# Antibody Recognition of a Gimesia Helix-Turn-Helix Domain Protein

The starting design was an antibody Fv with no dependable modelled position on its target, a helix-turn-helix domain protein from Gimesia. All structures were computed, and each edit's effect was inferred from predictions rather than measured.

Target: MTKSTGQIEPQTLYSLEEFKQVSGMGNWALRQARKAGLKMLKVGNRKFVKGQAFINFLDSQNANNPQA

Starting design: VH: EVQLVESGGGLVKPGGSLKLSCAASGFTFSSYDMSWVRQSPEKRLEWVAEVEGGSGTAYYPDTLTGRFTISRDNAKNTLYLEMTSLRSEDTAMYYCASDTLTRSYWGQGTLVTVSA VL: DIVMTQSPSSLAVSVGEKVTMSCRSSQSLYNKSWKSFFLAWFQQKPGQSPKMLIYWGSTRASGVPDRFTGSGSGTDFTLTISSVQAEDLAVYYCKQFYNPYTFGGGTKLEIK

Structure prediction before any mutation:
Amino acid sequence: MTKSTGQIEPQTLYSLEEFKQVSGMGNWALRQARKAGLKMLKVGNRKFVKGQAFINFLDSQNANNPQA
Amino acid sequence: EVQLVESGGGLVKPGGSLKLSCAASGFTFSSYDMSWVRQSPEKRLEWVAEVEGGSGTAYYPDTLTGRFTISRDNAKNTLYLEMTSLRSEDTAMYYCASDTLTRSYWGQGTLVTVSA
Amino acid sequence: DIVMTQSPSSLAVSVGEKVTMSCRSSQSLYNKSWKSFFLAWFQQKPGQSPKMLIYWGSTRASGVPDRFTGSGSGTDFTLTISSVQAEDLAVYYCKQFYNPYTFGGGTKLEIK
């Protein structure tokens, strides 16, 4: 299985395991992202990340750092 | 305004036990993950434990597994750290912290001294 | 565990001088999707608890003056204070939050 951190597609709904693979994050790193505002969708016992939610999260981080 | 006030520190013999408390106010306590971080006399910082606000899931460094237990009582806005089998290297200032990556809230600490 | 090594252990500068201090991790803290580092910098003034200055490698926390800049690549990170002020007397710590949390040993900044 190939990881590619540059391949997050905005319209794709990733299962948690899929998102970890494409983003290169382990469980701890993903937990840090969630704490920092990454939105997740929970359906029953399953969790998902929409690619656009990740992009929105990145945009919110830029708004908190006016020097970047 | 956010306040975190630790208590329960003191002098304890090696092998002893101690339970620390952290009283939180000024924010919705149950919405935030809470942590304990300690600082040795040599000023080294070490993460000790973290507990999630919603789920109550606890996390520990591998080096401390089995001796320390973090817990929270969301009805009382209080965070706890139960320490057992204490050793001299556990002597430190213990800080209660809310670990959001965009904001840092720390109490002033409570001192634990482990000495024969 | 990811070991964090800071240097120098201490330094002294005059008000107005530029200061750099470094932090090295035993493995990469970079995530390509985020184009950011799982690294934070903390400031601890005498008699106070630590305060976060920088997170995600280079993003300043709310209320932190723009003279504080975080930068780095892979395993090597730098905190820069462009023009030191008297209130910057403190110990500065780096912290990785990639897996799980570890702090560096600190750099003590003194004002001449």
């Amino acid at each position: 299985m190939t990881k590619s951190t540059g391949q997050i597609e905005p319209q794709t709904l990733y299962s948690l395991e899929e998102f970890k693979q494409v983003s290169g994050m382990g469980n701890w790193a993903l937990r840090q992202a969630r704490k920092a505002g990454l939105k997740m969708l929970k359906v029953g016992n399953r969790k998902f990340v929409k690619g656009q939610a990740f992009i929105n999260f990145l945009d919110s981080q830029n708004a908190n750092n006016p020097q970047a | 305004e956010v306040q975190l006030v630790e208590s329960g520190g003191g002098l304890v013999k090696p092998g002893g036990s101690l339970k620390l408390s952290c009283a939180a106010s000024g924010f919705t306590f149950s919405s935030y993950d809470m942590s304990w971080v300690r600082q040795s006399p040599e000023k080294r910082l070490e993460w000790v434990a973290e507990v999630e606000g919603g789920s109550g899931t606890a996390y520990y460094p591998d080096t401390l597994t089995g001796r320390f237990t973090i817990s929270r009582d969301n009805a009382k806005n209080t965070l706890y750290l139960e320490m057992t089998s204490l050793r001299s290297e556990d002597t430190a200032m213990y800080y209660c912290a809310s670990d959001t990556l965009t904001r840092s809230y720390w109490g002033q600490g409570t001192l634990v001294t482990v000495s024969a | 565990d990811i070991v964090m090594t800071q240097s120098p252990s201490s330094l002294a500068v005059s008000v107005g001088e530029k200061v750099t201090m470094s932090c090295r991790s035993s493995q990469s803290l970079y995530n390509k999707s985020w184009k950011s580092f799982f690294l934070a910098w903390f400031q601890q003034k005498p008699g106070q608890s630590p305060k976060m200055l920088i997170y995600w490698g280079s993003t300043r926390a709310s209320g932190v003056p723009d003279r504080f800049t975080g930068s780095g690549s892979g395993t090597d990170f730098t905190l820069t204070i462009s023009s030191v002020q008297a209130e910057d007397l403190a110990v500065y710590y780096c912290k990785q939050f990639y897996n799980p949390y570890t702090f560096g040993g600190g750099t003590k900044l003194e004002i001449k």

HC and LC mark the antibody's heavy and light chains, each numbered sequentially; residues without a chain label belong to the target. Each design was built on the reference, the best design so far, and compared with it.

## The third loops and CDR-L1

The first design, T to Y at position 102 of HC (CDR-H3), was predicted to be tolerated. Neither version settled on the target, leaving no contacts to compare.

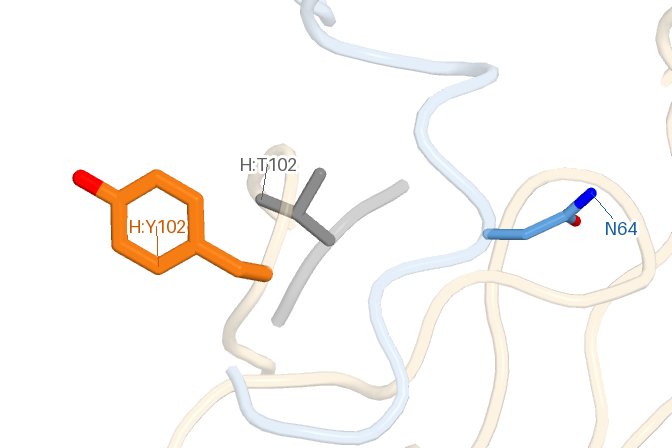
HC T to Y at position 102 near N64, with the old side chain gray, the new one orange and target residues blue. Here and below, any dashes link polar atoms that lie close in one sampled model; a bond that most other predictions lack is treated as absent in the text.

Two LC edits, F to K at position 37 (CDR-L1) and P to G at position 100 (CDR-L3), were together predicted to improve binding. A defined pose emerged, in which LC G100 made a backbone hydrogen bond to the helical residue W28, while LC K37 had no consistent partner. Glycine's flexibility and free amide may suit this spot better than proline's ring, although neither edit was tested alone. This design became the reference.

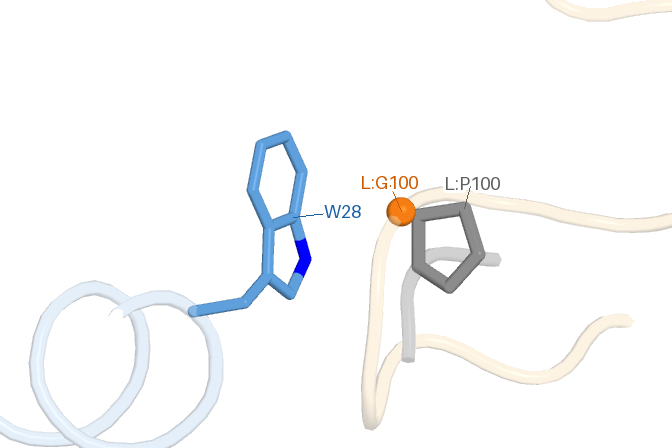
LC P to G at position 100, with W28.

## The interface around R31, K35 and A36

Combining D to E at position 33 of HC (CDR-H1) with N to T at position 99 of LC (CDR-L3) was predicted to impair binding. HC D33 had formed salt bridges with R31 and K35, and LC N99 had grazed W28; afterwards no reliable pose remained. Glutamate keeps the charge but may reach too far, though the LC edit could equally have been responsible.

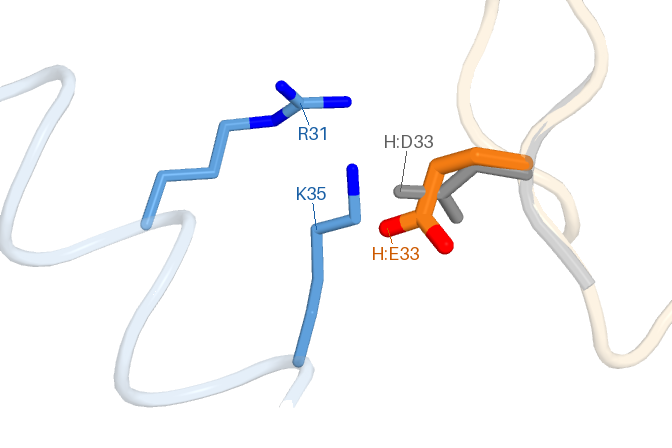
HC D to E at position 33, with R31 and K35.

For L to T at position 101 of HC (CDR-H3), predicted binding was essentially unchanged. The smaller threonine gave up leucine's packing on A36, and LC W34 left Q32 and A36. Meanwhile LC S33 gained backbone partners at G6 and V22, which may have compensated. The reference stayed.

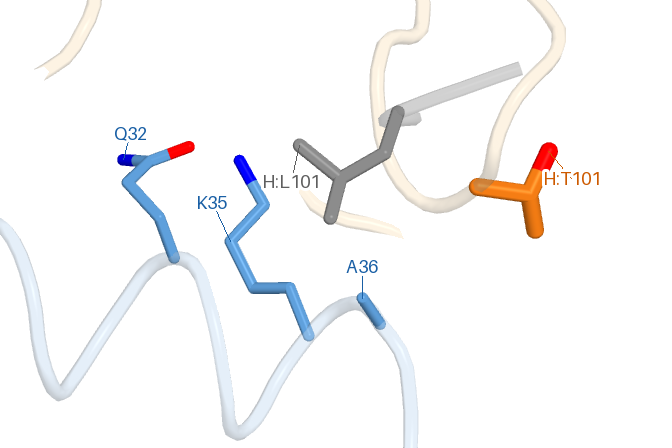
HC L to T at position 101, with Q32, K35 and A36.

A design with L to F at position 101 of HC and Y to R at position 101 of LC (CDR-L3) was predicted to bind far worse. HC L101 had rested on A36, while LC Y101 had packed against W28 and hydrogen-bonded to K35. The variant had no dependable pose. Arginine could be repelled by R31 and K35, and phenylalanine could crowd the helix, but their effects were not separated.

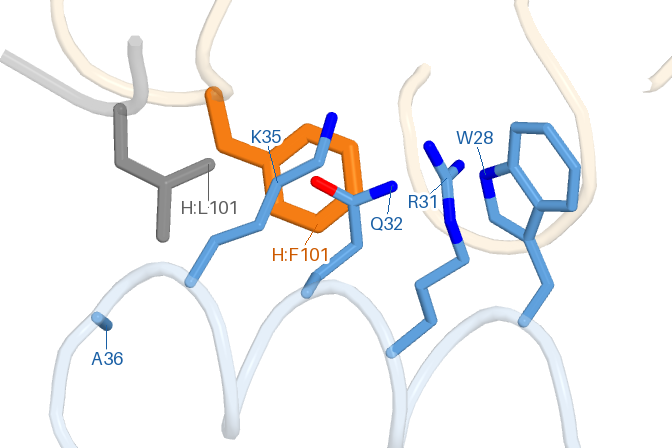
HC L to F at position 101, laid onto the earlier pose, with W28, R31, Q32, K35 and A36.

On its own, D to Y at position 33 of HC was predicted to be severely damaging. The pose was lost along with the salt bridges to R31 and K35. Taken with the glutamate design, this suggested that the basic patch favors a short acidic side chain here.

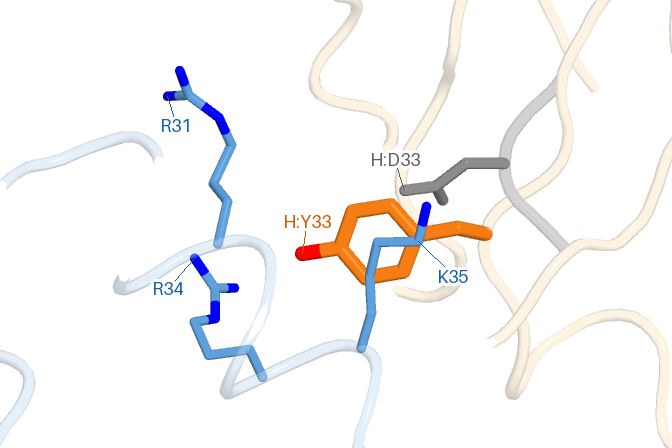
HC D to Y at position 33, with R31, R34 and K35.

## CDR-L1 and the heavy-chain loops

The predicted effect of Y to P at position 30 with S to K at position 33, both in CDR-L1 of LC, was positive. Position 30 made no lasting contact before or after. LC S33 had hydrogen-bonded to the S23 backbone and packed on S23 and F54, whereas the lysine only brushed T5. As the pose shifted, LC W34 moved from Q32, A33 and A36 onto S23 and F54, and LC W56 met F57. The benefit may have come from seating these tryptophans against aromatic residues. Both edits entered the reference.

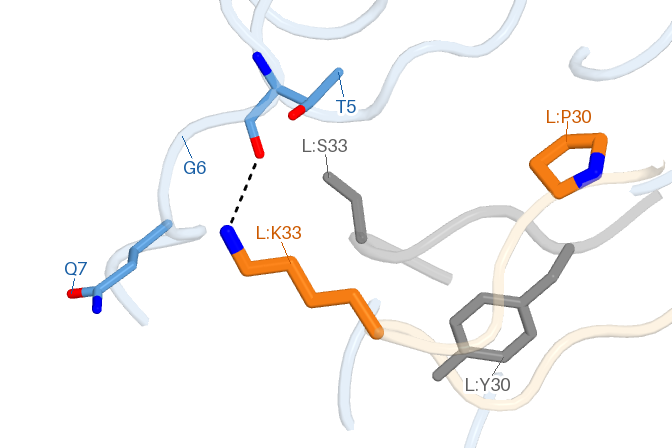
LC S to K at position 33 and Y to P at position 30, with the old binder laid onto the new pose, near T5, G6 and Q7.

In this background, T to Y at position 102 of HC was again predicted to be tolerated. Threonine had no regular partner and tyrosine merely skimmed S60, so the edit was not kept.

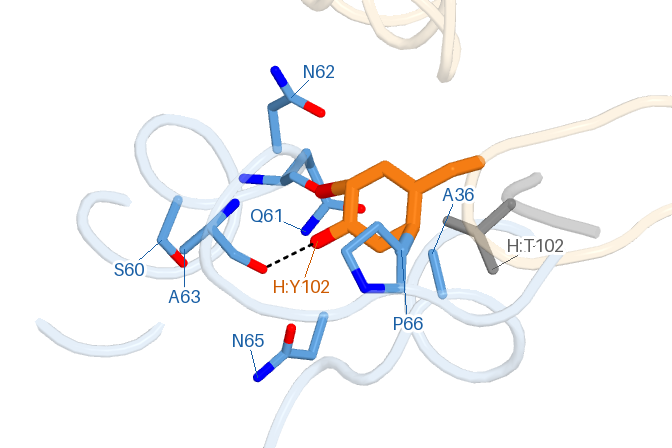
HC T to Y at position 102, near A36, S60, Q61 and N62.

Pairing E to D at position 52 (CDR-H2) with T to Y at position 102, both in HC, had a neutral predicted effect. The shorter acid preserved the salt bridge to R31, and the tyrosine lay against Q67. LC K33 and LC W34 also reached G6, and LC W56 reached Q32, but these additions did not displace the reference.

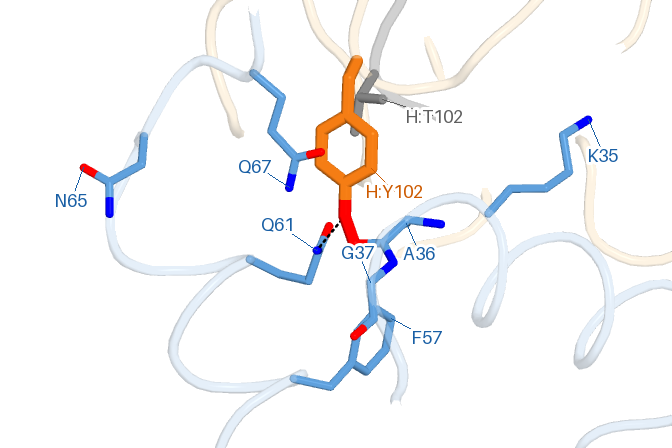
HC T to Y at position 102, near A36, Q61, N65 and Q67.

## CDR-L3 and the W28 helix

In CDR-L3, Y to L at position 98 of LC was predicted to be advantageous. Tyrosine had hydrogen-bonded to the G24 backbone and packed on A29; leucine only lightly touched W28 and A29. The pose shifted, and LC W34 moved from S23 to G24. Removing the ring may have let the tryptophan settle against this loop, since leucine's own contacts hardly explained the gain. This design became the reference.

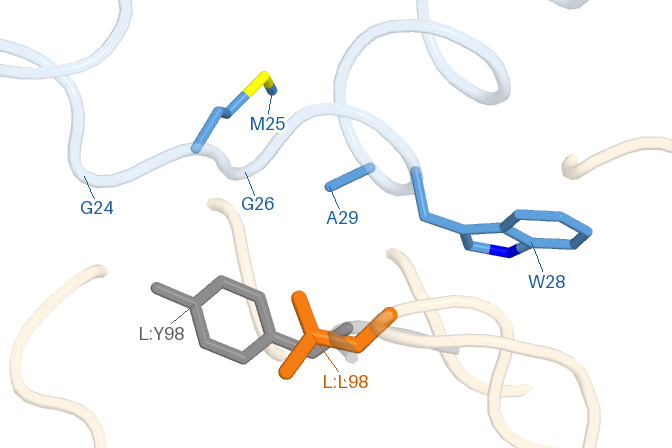
LC Y to L at position 98, with G24, M25, W28 and A29.

With G to S at position 56 (CDR-H2) and T to Y at position 102, both in HC, the antibody was predicted to bind worse. Position 56 had no stable contact either way. HC T102 now packed on Q61 in the reference, and tyrosine exchanged this for P66. HC T100 also lost K35, although LC W56 gained A36.

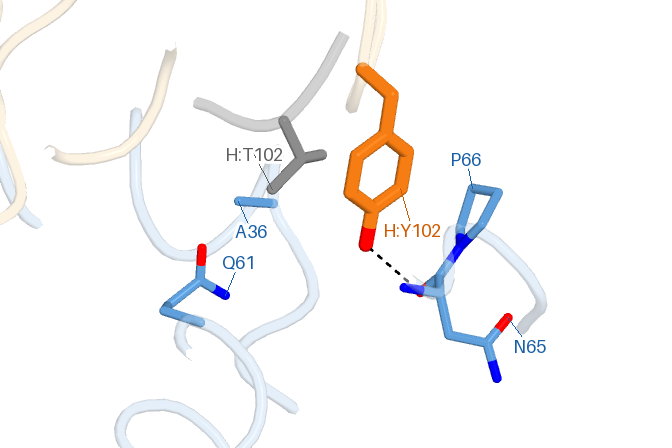
HC T to Y at position 102, with A36, Q61, N65 and P66.

Changing Y to H at position 101 of LC was predicted to impair binding greatly. Histidine retained the packing on W28 but lost tyrosine's packing on Q32 and its hydrogen bonds to Q32 and K35. In the shifted pose, HC T100 left K35, HC L101 left Q32 and LC W34 left G24. Consistent with the arginine design, this site seemed to need both tyrosine's ring and its far-reaching hydroxyl.

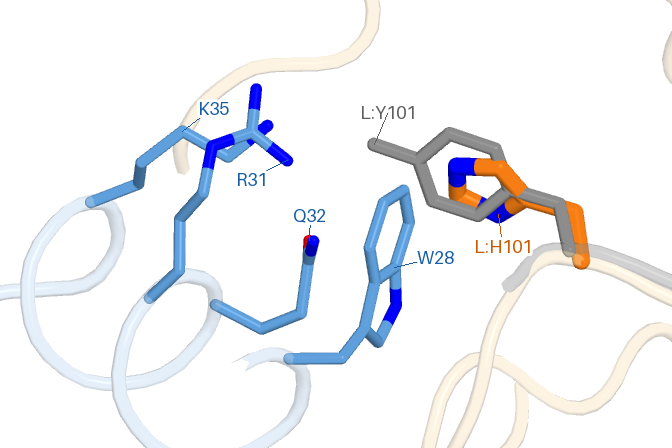
LC Y to H at position 101, with W28, R31, Q32 and K35.

## CDR-H3 and the CDR-L1 tip

Applied alone to this reference, T to Y at position 102 of HC had a negative predicted effect. Tyrosine traded packing on Q61 for a hydrogen bond to the A36 backbone, and HC T100 again lost K35. The ring had apparently been harmless while threonine had no partner, but became disruptive once the loop was engaged.

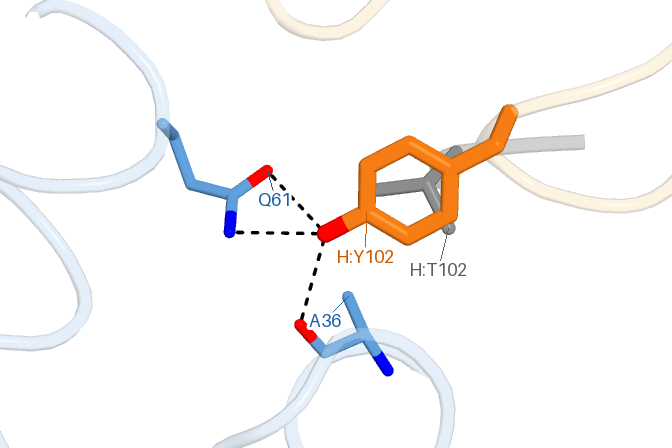
HC T to Y at position 102, with A36 and Q61.

The combination of T to Y at position 102 of HC and K to Q at position 32 of LC (CDR-L1) was predicted to be damaging. LC K32 had packed on T5 and G6, whereas glutamine just grazed S23. Tyrosine left Q61 and scarcely reached K35, HC T100 lost K35, and LC F38 lost M25. Because tyrosine alone was already unfavorable, glutamine's contribution remained unclear.

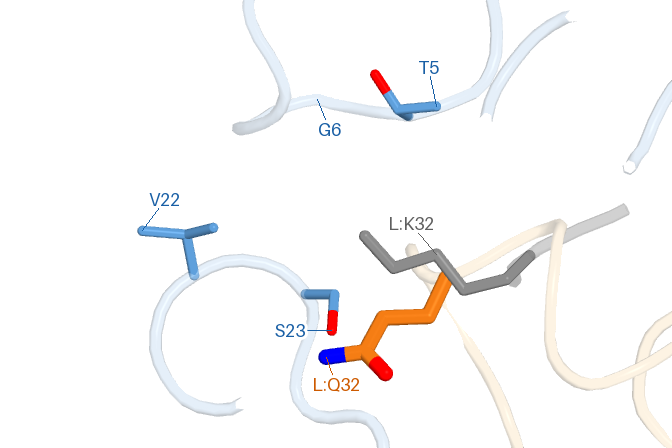
LC K to Q at position 32, with T5, G6, V22 and S23.

Revisited here, L to T at position 101 of HC was predicted to bind worse. Leucine now covered Q32 and A36, and threonine kept only A36. The pose shifted, separating HC T100 from K35 and LC W34 from G24. Leucine's length probably mattered more here than in the earlier pose, where it had reached only A36.

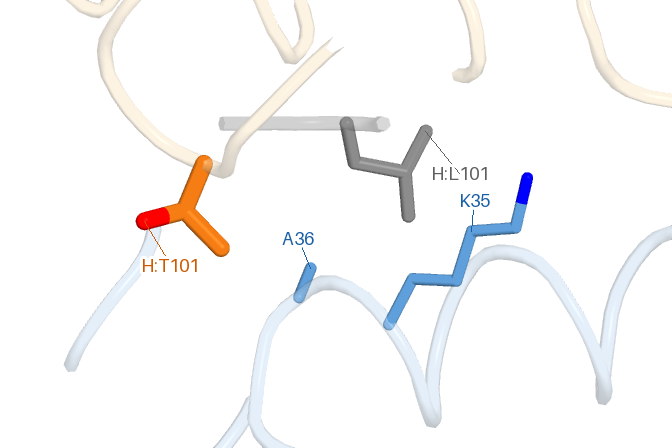
HC L to T at position 101, with the old binder laid onto the new pose, near K35 and A36.

## The interface as a whole

The best design was predicted to bind far better than the start, with a moderately confident interface. Its edits all lay in LC: Y to P at position 30, S to K at 33, F to K at 37, Y to L at 98 and P to G at 100.

Final design: VH: EVQLVESGGGLVKPGGSLKLSCAASGFTFSSYDMSWVRQSPEKRLEWVAEVEGGSGTAYYPDTLTGRFTISRDNAKNTLYLEMTSLRSEDTAMYYCASDTLTRSYWGQGTLVTVSA VL: DIVMTQSPSSLAVSVGEKVTMSCRSSQSLPNKKWKSKFLAWFQQKPGQSPKMLIYWGSTRASGVPDRFTGSGSGTDFTLTISSVQAEDLAVYYCKQFLNGYTFGGGTKLEIK

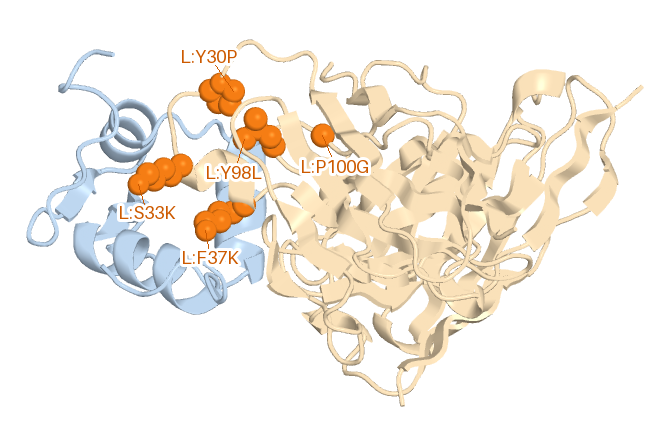
The final complex, with the target pale blue, the binder pale orange and side chains that differ from the start as orange spheres.

The predictions favored acidic side chains facing R31 and K35, supplied by HC D33 and HC E50, with HC E52 also meeting R31. They favored aromatics around W28, namely HC W47, HC Y59 and especially LC Y101, whose hydroxyl could reach Q32 and K35. LC F97 and LC G100 offered W28 backbone hydrogen bonds.

Nonpolar surfaces completed the modelled site: LC W34 against G24, M25, A29, F54 and L58; LC F38 against M25, A29 and Q32; and LC W56 against F57, L58 and Q61. Several of these antibody residues were never varied, so their roles rested on contacts alone. Leucine was preferred at LC 98 and HC 101, and threonine at HC 102.

In this pose, the predictions argued against replacing HC D33 or LC Y101, shortening HC L101, or placing a bulky ring at HC 102.